Engineer: The target is UPF0102 protein DFR74_101721.

Target sequence: MGDARRVADKQALGAYGEELAARYLVAAGMEIVARNWRCRYGELDLIARTSDTTAFVEVKTRTGFGFGTPAEAVTFAKQQRIRRLALLWLAEQDGPWRRIRFDVVSVLIIRGRQPEVRHLEAVF

Starting nanobody: QWQLVESGGGLVQAGGSLRLSCTASGFGSEFAMMGWYRQTAGNEREWVAFITLDGITKYADSVKGRFTISRDNAKNTVYLQMNSLKPEDTAVYYCATQDLDYGGEVSWGQGTPVTVSS

Computed backbone of the complex, before any changes:
Amino acid sequence: MGDARRVADKQALGAYGEELAARYLVAAGMEIVARNWRCRYGELDLIARTSDTTAFVEVKTRTGFGFGTPAEAVTFAKQQRIRRLALLWLAEQDGPWRRIRFDVVSVLIIRGRQPEVRHLEAVF
Amino acid sequence: QWQLVESGGGLVQAGGSLRLSCTASGFGSEFAMMGWYRQTAGNEREWVAFITLDGITKYADSVKGRFTISRDNAKNTVYLQMNSLKPEDTAVYYCATQDLDYGGEVSWGQGTPVTVSS
């Protein structure tokens, strides 16, 4: 049981959490238009949309009932980075512009339980 | 958060030019995008162009090479220079803004009519 295995398990868990978030949003009637969208300034986790709204979704995956900061919380600094990245993504898109919102999907994965997914709309 | 006033519309012959202006009160944040839409009777508004506070621009394919969007931050004003106008450019032109700090909804101006005669 080496450190490399623990790192790989954590990365796989993060990827699984993002997949669960994407499935949840699709089941809620949204279209996933980008996953892990990257530019030189950073990355957006999920970009989803409806007919009238584009949502930039931060995915937070946890394996326990966290301590300290609430699972849904996104720091002010992270909010500003996400807004900057959203603007850059939007600059690549053609009109019409949809309404924009910033969501969090919290994914709680506890061994022996079904994953719990919470979608918090327009949290910032 | 935004109040937008367009000006500069009018009647022009095909091949001519017009410059539209949009003056805004209360620019919200560095995350604002401002742009232009146009609308003909009975149709949905068509996106034309936008510009960010940093000066990044993007144009609809139908106007590329003919229209130029620019801004003067000291005057809180965005311009649309329309060259080589065609009768198909006839529409009411609307200034619009979307600021990602304030719920992301689009704010609209009152519109300025442009007529391009042959």
């Amino acid at each position: 049981m080496g450190d490399a295995r623990r790192v790989a398990d954590k990365q796989a868990l993060g990827a699984y959490g993002e997949e669960l978030a994407a499935r949840y949003l699709v089941a809620a009637g949204m279209e996933i238009v980008a996953r892990n969208w990257r530019c030189r300034y950073g990355e957006l986790d999920l970009i989803a949309r409806t007919s009238d709204t584009t949502a930039f979704v931060e995915v937070k995956t946890r394996t326990g009932f966290g301590f300290g900061t609430p699972a849904e919380a996104v720091t002010f600094a992270k909010q500003q980075r996400i807004r900057r990245l959203a603007l850059l993504w939007l600059a690549e898109q053609d009109g019409p512009w949809r309404r924009i919102r910033f969501d969090v999907v919290s994914v709680l994965i506890i061994r022996g339980r079904q994953p719990e997914v919470r979608h918090l709309e327009a949290v910032f | 958060q935004w109040q937008l006033v367009e000006s500069g519309g009018g009647l022009v012959q095909a091949g001519g030019s017009l410059r539209l202006s949009c003056t805004a009160s209360g620019f919200g944040s560095e995350f604002a995008m401002m742009g232009w839409y146009r609308q003909t009777a009975g149709n949905e508004r068509e996106w034309v162009a936008f510009i960010t506070l940093d000066g990044i621009t993007k144009y609809a394919d139908s106007v590329k090479g003919r229209f130029t969007i620019s801004r003067d931050n000291a005057k809180n004003t965005v311009y649309l220079q329309m060259n080589s106008l065609k009768p198909e450019d006839t529409a009411v032109y609307y200034c619009a803004t979307q600021d990602l700090d304030y719920g992301g909804e689009v704010s609209w101006g009152q519109g300025t009519p442009v007529t391009v005669s042959s």

Analyst: All structures and outcomes here are computed predictions, with no experiment to confirm them.

Engineer: Binder Q98 in CDR3 rests against target W97 and hydrogen-bonds to the backbone of target R98. Does Q98K hold the target more firmly?

Analyst: No, less firmly, by prediction. The binder cannot be placed reliably. Lysine may lose that hydrogen bond while bringing positive charge near target arginines.

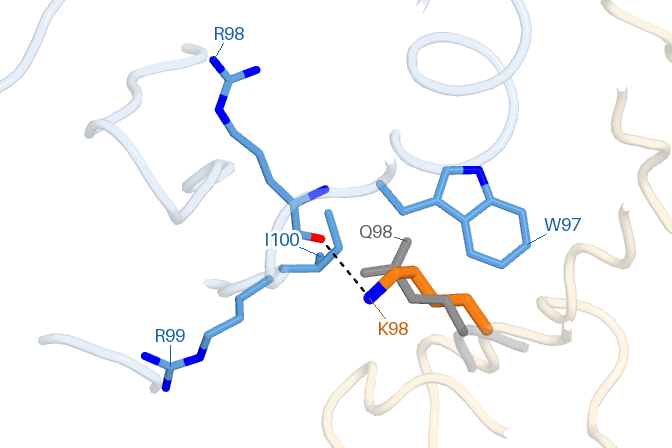
Q98K beside target W97, R98 and R99, with the old side chain gray, the new one orange and target residues blue. The close-ups each come from a single predicted structure, whose polar contacts are dashed; some don't hold up in repeat predictions, and the text doesn't count them.

Engineer: Binder L100 in CDR3 touches target L87, L90, I100 and F102, and its backbone hydrogen-bonds to R83. Is L100H beneficial, detrimental or neutral?

Analyst: Detrimental in the model, with no dependable pose. Polar histidine probably suits this hydrophobic patch poorly.

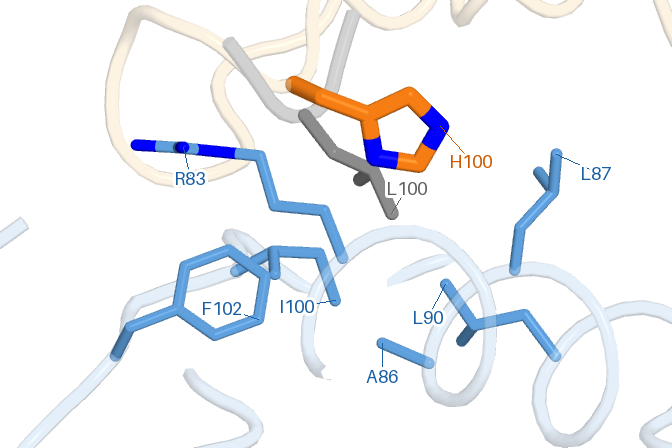
L100H laid onto the earlier design's pose, among target L87, L90, I100 and F102.

Engineer: In CDR1, F31 lies against target Q80, R83 and R84, while G35 grazes target W97. How do you rate F31S with G35I?

Analyst: Harmful, the prediction suggests, and the binding geometry is uncertain. Lost aromatic packing or crowding by isoleucine could be responsible.

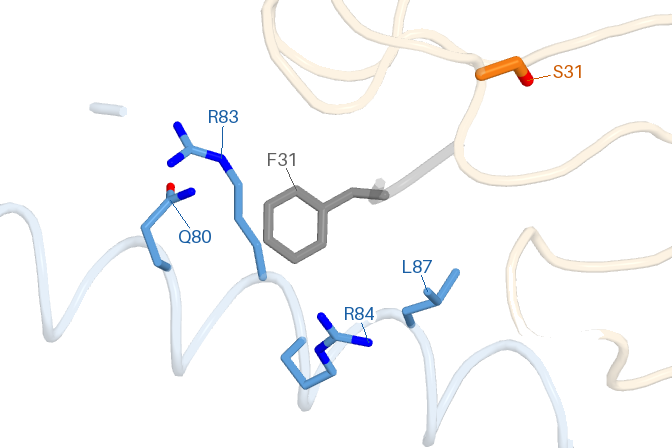
F31S laid onto the earlier design's pose, beside target Q80, R83 and R84.

Engineer: L53 in CDR2 has no steady contact, and Q98 still meets target W97 and R98. Would L53S with Q98H bind more strongly or weakly?

Analyst: More weakly, as computed. No reliable pose emerges, and this pair alone cannot show which mutation is responsible.

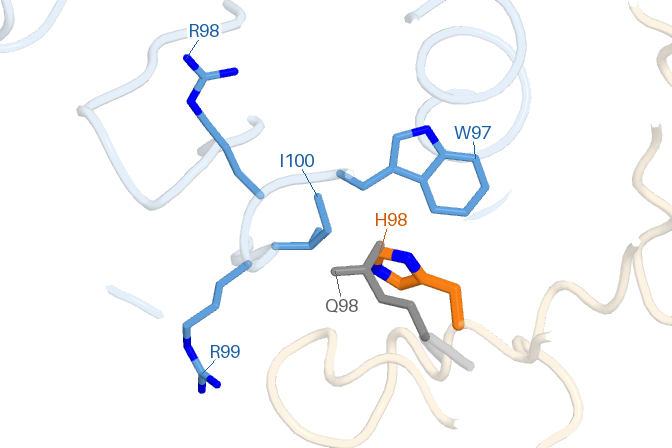
Q98H beside target W97, R98 and R99.

Engineer: K58 in CDR2 touches target E92 and salt-bridges to D94, while G104 in CDR3 brushes target R99 and I100. Does K58A with G104W improve binding, or is it a liability?

Analyst: It's a predicted liability, so the start remains the working design. Without a trustworthy pose, the deleted charge and added bulk are both suspects.

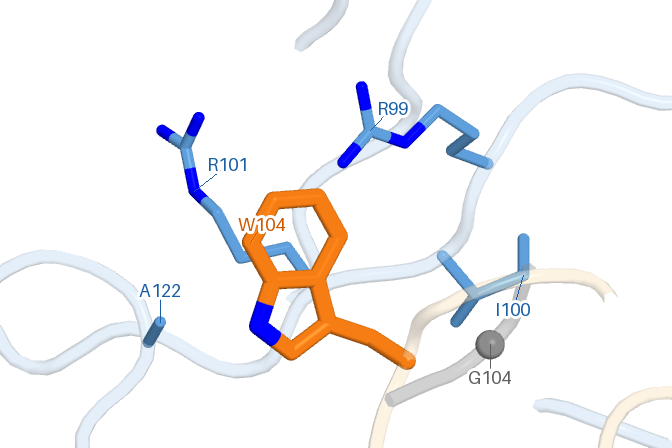
G104W near target R99, I100 and R101.

Engineer: Returning to binder L53, with no steady partner, does L53S alone give a firmer hold?

Analyst: Yes, far firmer in the model, and this becomes the working design. Serine only skims target R84 and L87, but binder T52 and I56 gain contact with target A91, while L100 loses target I100. A small polar residue may let CDR2 settle better. This also points to Q98H as the problem in the earlier pair.

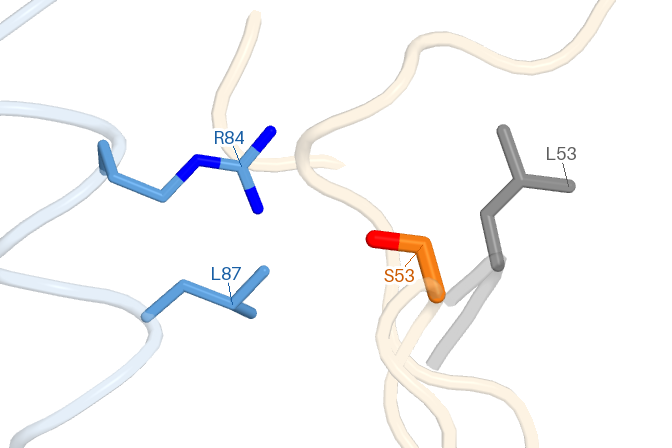
L53S near target R84 and L87.

Engineer: Binder F31 leans on target Q80, R83 and R84, and S53 skims R84 and L87. Which label fits F31H with S53G?

Analyst: Strongly detrimental, by prediction, with no settled placement. Histidine may pack less well, or glycine may loosen CDR2.

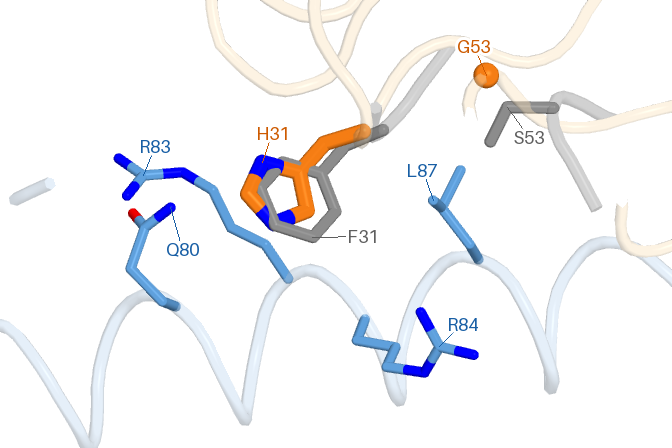
F31H and S53G with target Q80, R83, R84 and L87.

Engineer: F50 in CDR2 sits against target A91 and W97. How does F50Y rate?

Analyst: Very harmful, as modelled. Tyrosine keeps both contacts and hydrogen-bonds to the backbone of target L90 and A91. Binder L100 regains target I100, while T52 loses target A91. These contacts don't explain so large a drop, though burying a hydroxyl may be costly.

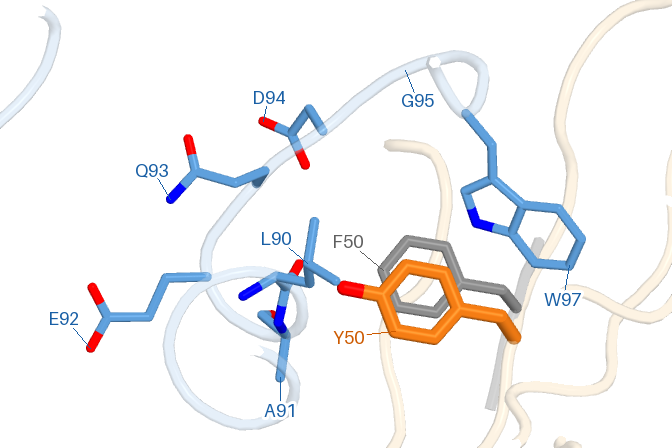
F50Y beside target L90, A91 and W97.

Engineer: In CDR1, F31 covers target Q80, R83 and R84, and M33 touches target L87, L90 and W97. Would F31D with M33P make a stronger or weaker binder?

Analyst: Much weaker is the prediction. Aspartate salt-bridges to target R83, but the ring's packing disappears, proline misses L90, and binder E30 loses its bridge to R84. The new charge pair apparently cannot offset these losses, though neither mutation is isolated.

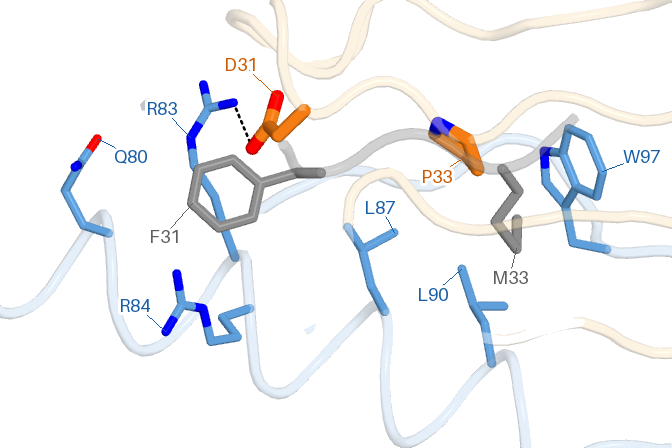
F31D and M33P with target R83, R84, L87, L90 and W97.

Engineer: M34 in CDR1 grazes target W97, while L100 nestles among target A86, L87, L90 and F102. Is M34L with L100F an improvement or a liability?

Analyst: A large computed liability, leaving the pose unresolved. Phenylalanine may be too bulky for that patch, but the pair cannot establish this.

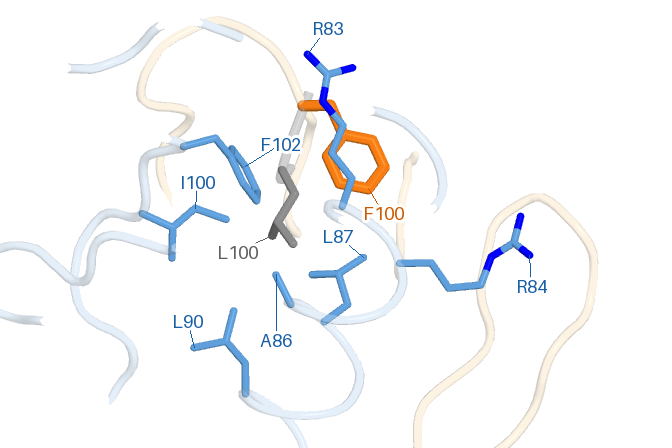
L100F among target A86, L87, L90 and F102.

Engineer: Does M34L alone, changing only that slight contact with target W97, tighten the hold?

Analyst: No, the predicted hold is about as firm, so M34 stays. Leucine grazes W97 too, which implicates L100F in the previous drop.

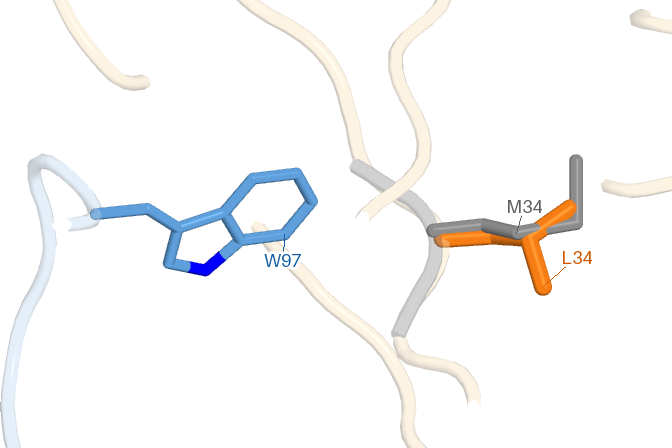
M34L near target W97.

Engineer: E30 in CDR1 forms a salt bridge with target R84. What label would you give E30Y?

Analyst: Detrimental, in the model. Tyrosine hardly reaches R84, and binder W47 and T52 lose packing against target P96 and A91. Together these losses may outweigh gains such as a bridge from binder E105 to target R99.

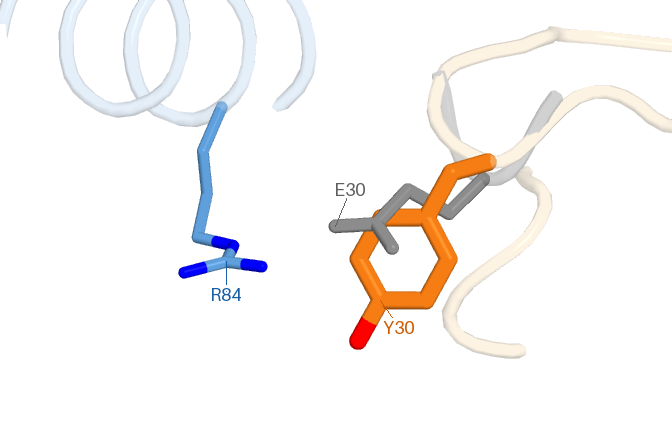
E30Y beside target R84.

Engineer: Binder K58 touches target D94 and pairs with its charge. How would you rate K58R?

Analyst: Beneficial, by prediction, and it joins the working design. Arginine keeps the salt bridge. Its broader charged group may meet the carboxylate more favorably, though no added contact explains the gain.

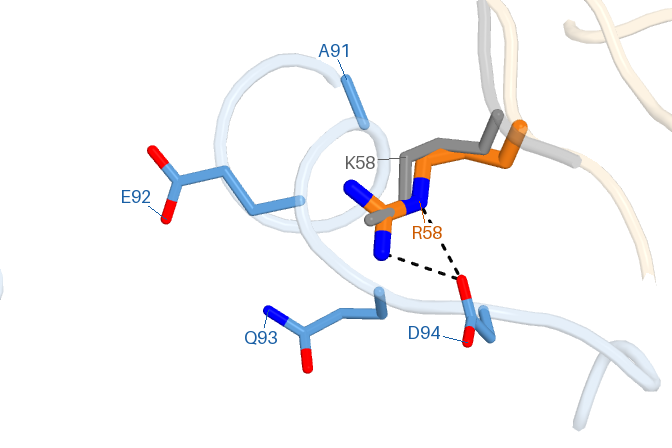
K58R near target A91, E92 and D94.

Engineer: Binder F31 rests on target Q80, R83 and R84, and S53 brushes L87. Would F31Y with S53Y be stronger or weaker?

Analyst: Weaker, as computed. Y31 keeps the packing and adds a hydrogen bond to target Q80, while Y53 finds no steady partner. Bulk at 53 is a plausible cause, given leucine's showing there, but Y31 may contribute.

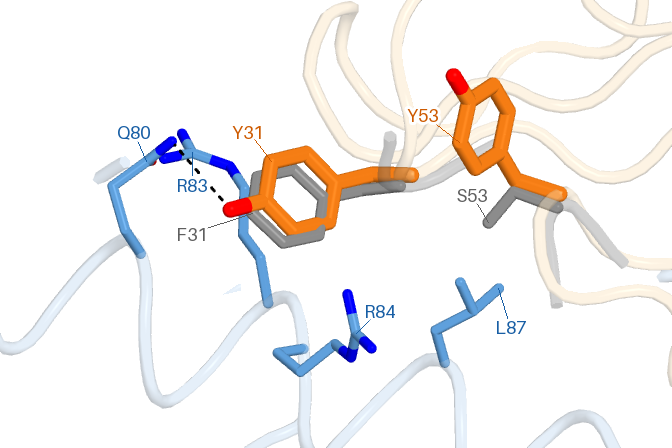
F31Y and S53Y with target Q80, R83, R84 and L87.

Engineer: E30D shortens the binder side chain that bridges to target R84. Is the target held more firmly?

Analyst: No, about as firmly in the prediction, and E30 stays. Aspartate only brushes target R84 and L87, so the bridge seems dispensable, and its loss alone probably doesn't explain E30Y.

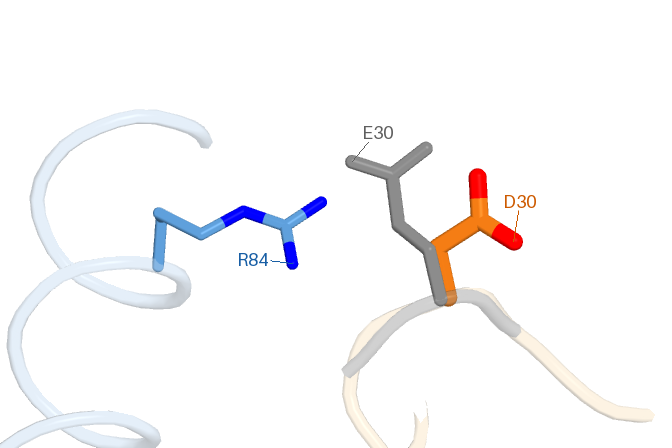
E30D beside target R84.

Engineer: Binder M33 contacts target L87, L90 and W97, and D101 in CDR3 salt-bridges to target R83. How would you label M33R with D101S?

Analyst: Beneficial in the model, and both enter the working design. Arginine keeps all three contacts, probably through its long hydrocarbon stem. Serine gives up the bridge, while binder G104 gains a backbone-to-backbone hydrogen bond with target I100. Neither mutation can take the credit alone.

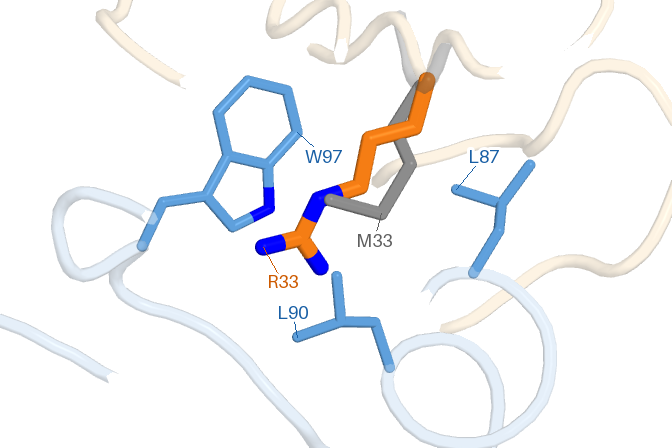
M33R against target L87, L90 and W97.

Engineer: A32 in CDR1 skims target L87, and R33 spans target L87, L90 and W97. What is your rating of A32N with R33V?

Analyst: Very harmful to predicted binding. Asparagine still skims L87, but valine reaches only W97, and binder W47 and T52 each lose a contact. Shorter reach at 33 is a likely factor, although asparagine may share the blame.

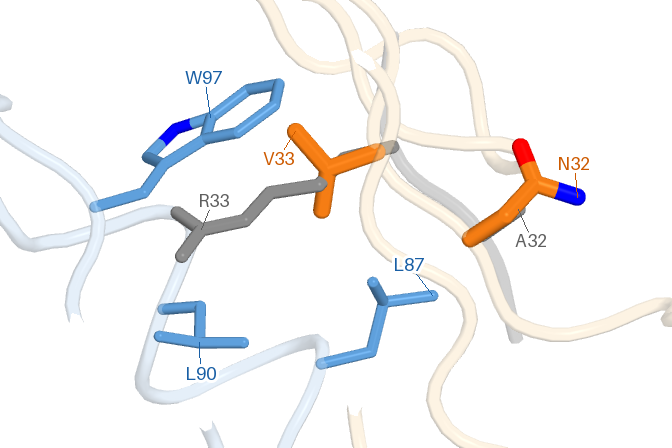
A32N and R33V with target L87, L90 and W97.

Engineer: D54 in CDR2 salt-bridges to target R84. Does D54S help or hurt?

Analyst: Neither; it's about neutral as modelled, so D54 stays. Serine makes no steady contact, suggesting that this bridge adds little.

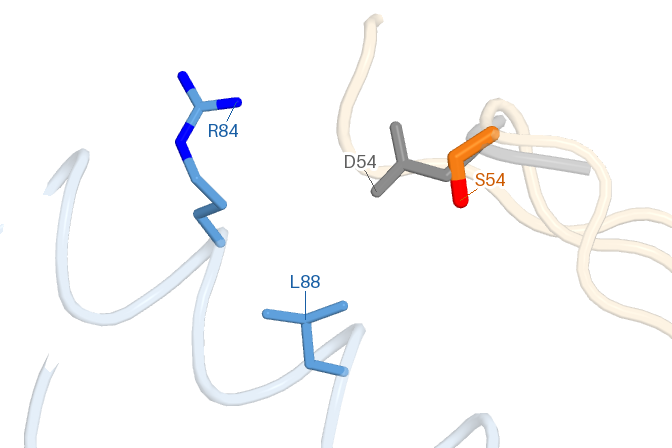
D54S near target R84 and L88.

Engineer: Which design is best overall?

Analyst: The one carrying M33R, L53S, K58R and D101S, predicted to bind far better than the start.

Its sequence: QWQLVESGGGLVQAGGSLRLSCTASGFGSEFARMGWYRQTAGNEREWVAFITSDGITRYADSVKGRFTISRDNAKNTVYLQMNSLKPEDTAVYYCATQDLSYGGEVSWGQGTPVTVSS

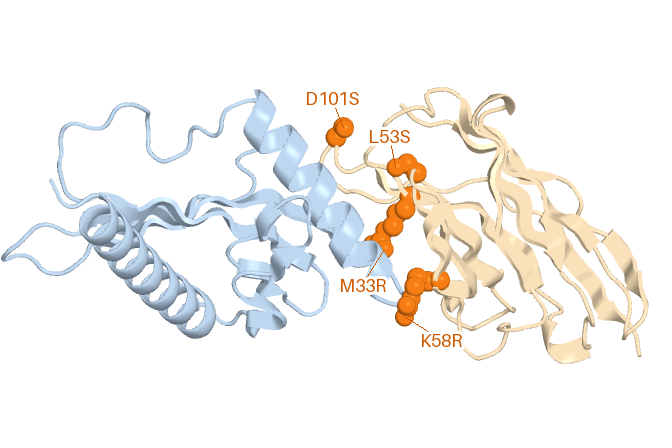
The final complex, with the target pale blue, the binder pale orange and side chains that differ from the start as orange spheres.

Engineer: What does this target want from a binder?

Analyst: The predictions favor close packing over target L87, L90, A91 and W97, using leucine at binder position 100, phenylalanine at 50 and a long side chain at 33. Around that core, they favor binder F31 against the target helix bearing R83 and R84, Q98 and framework Y37 hydrogen-bonding to target backbone, a small serine at 53, and arginine at 58 facing target D94.

Individual salt bridges to target R83 and R84 appear less important. The predictions disfavor histidine or phenylalanine at binder position 100, lysine or histidine at 98, and tyrosine at 30 or 50. Shortening residue 33 or replacing F31 also looks risky, though that evidence comes only from paired mutations.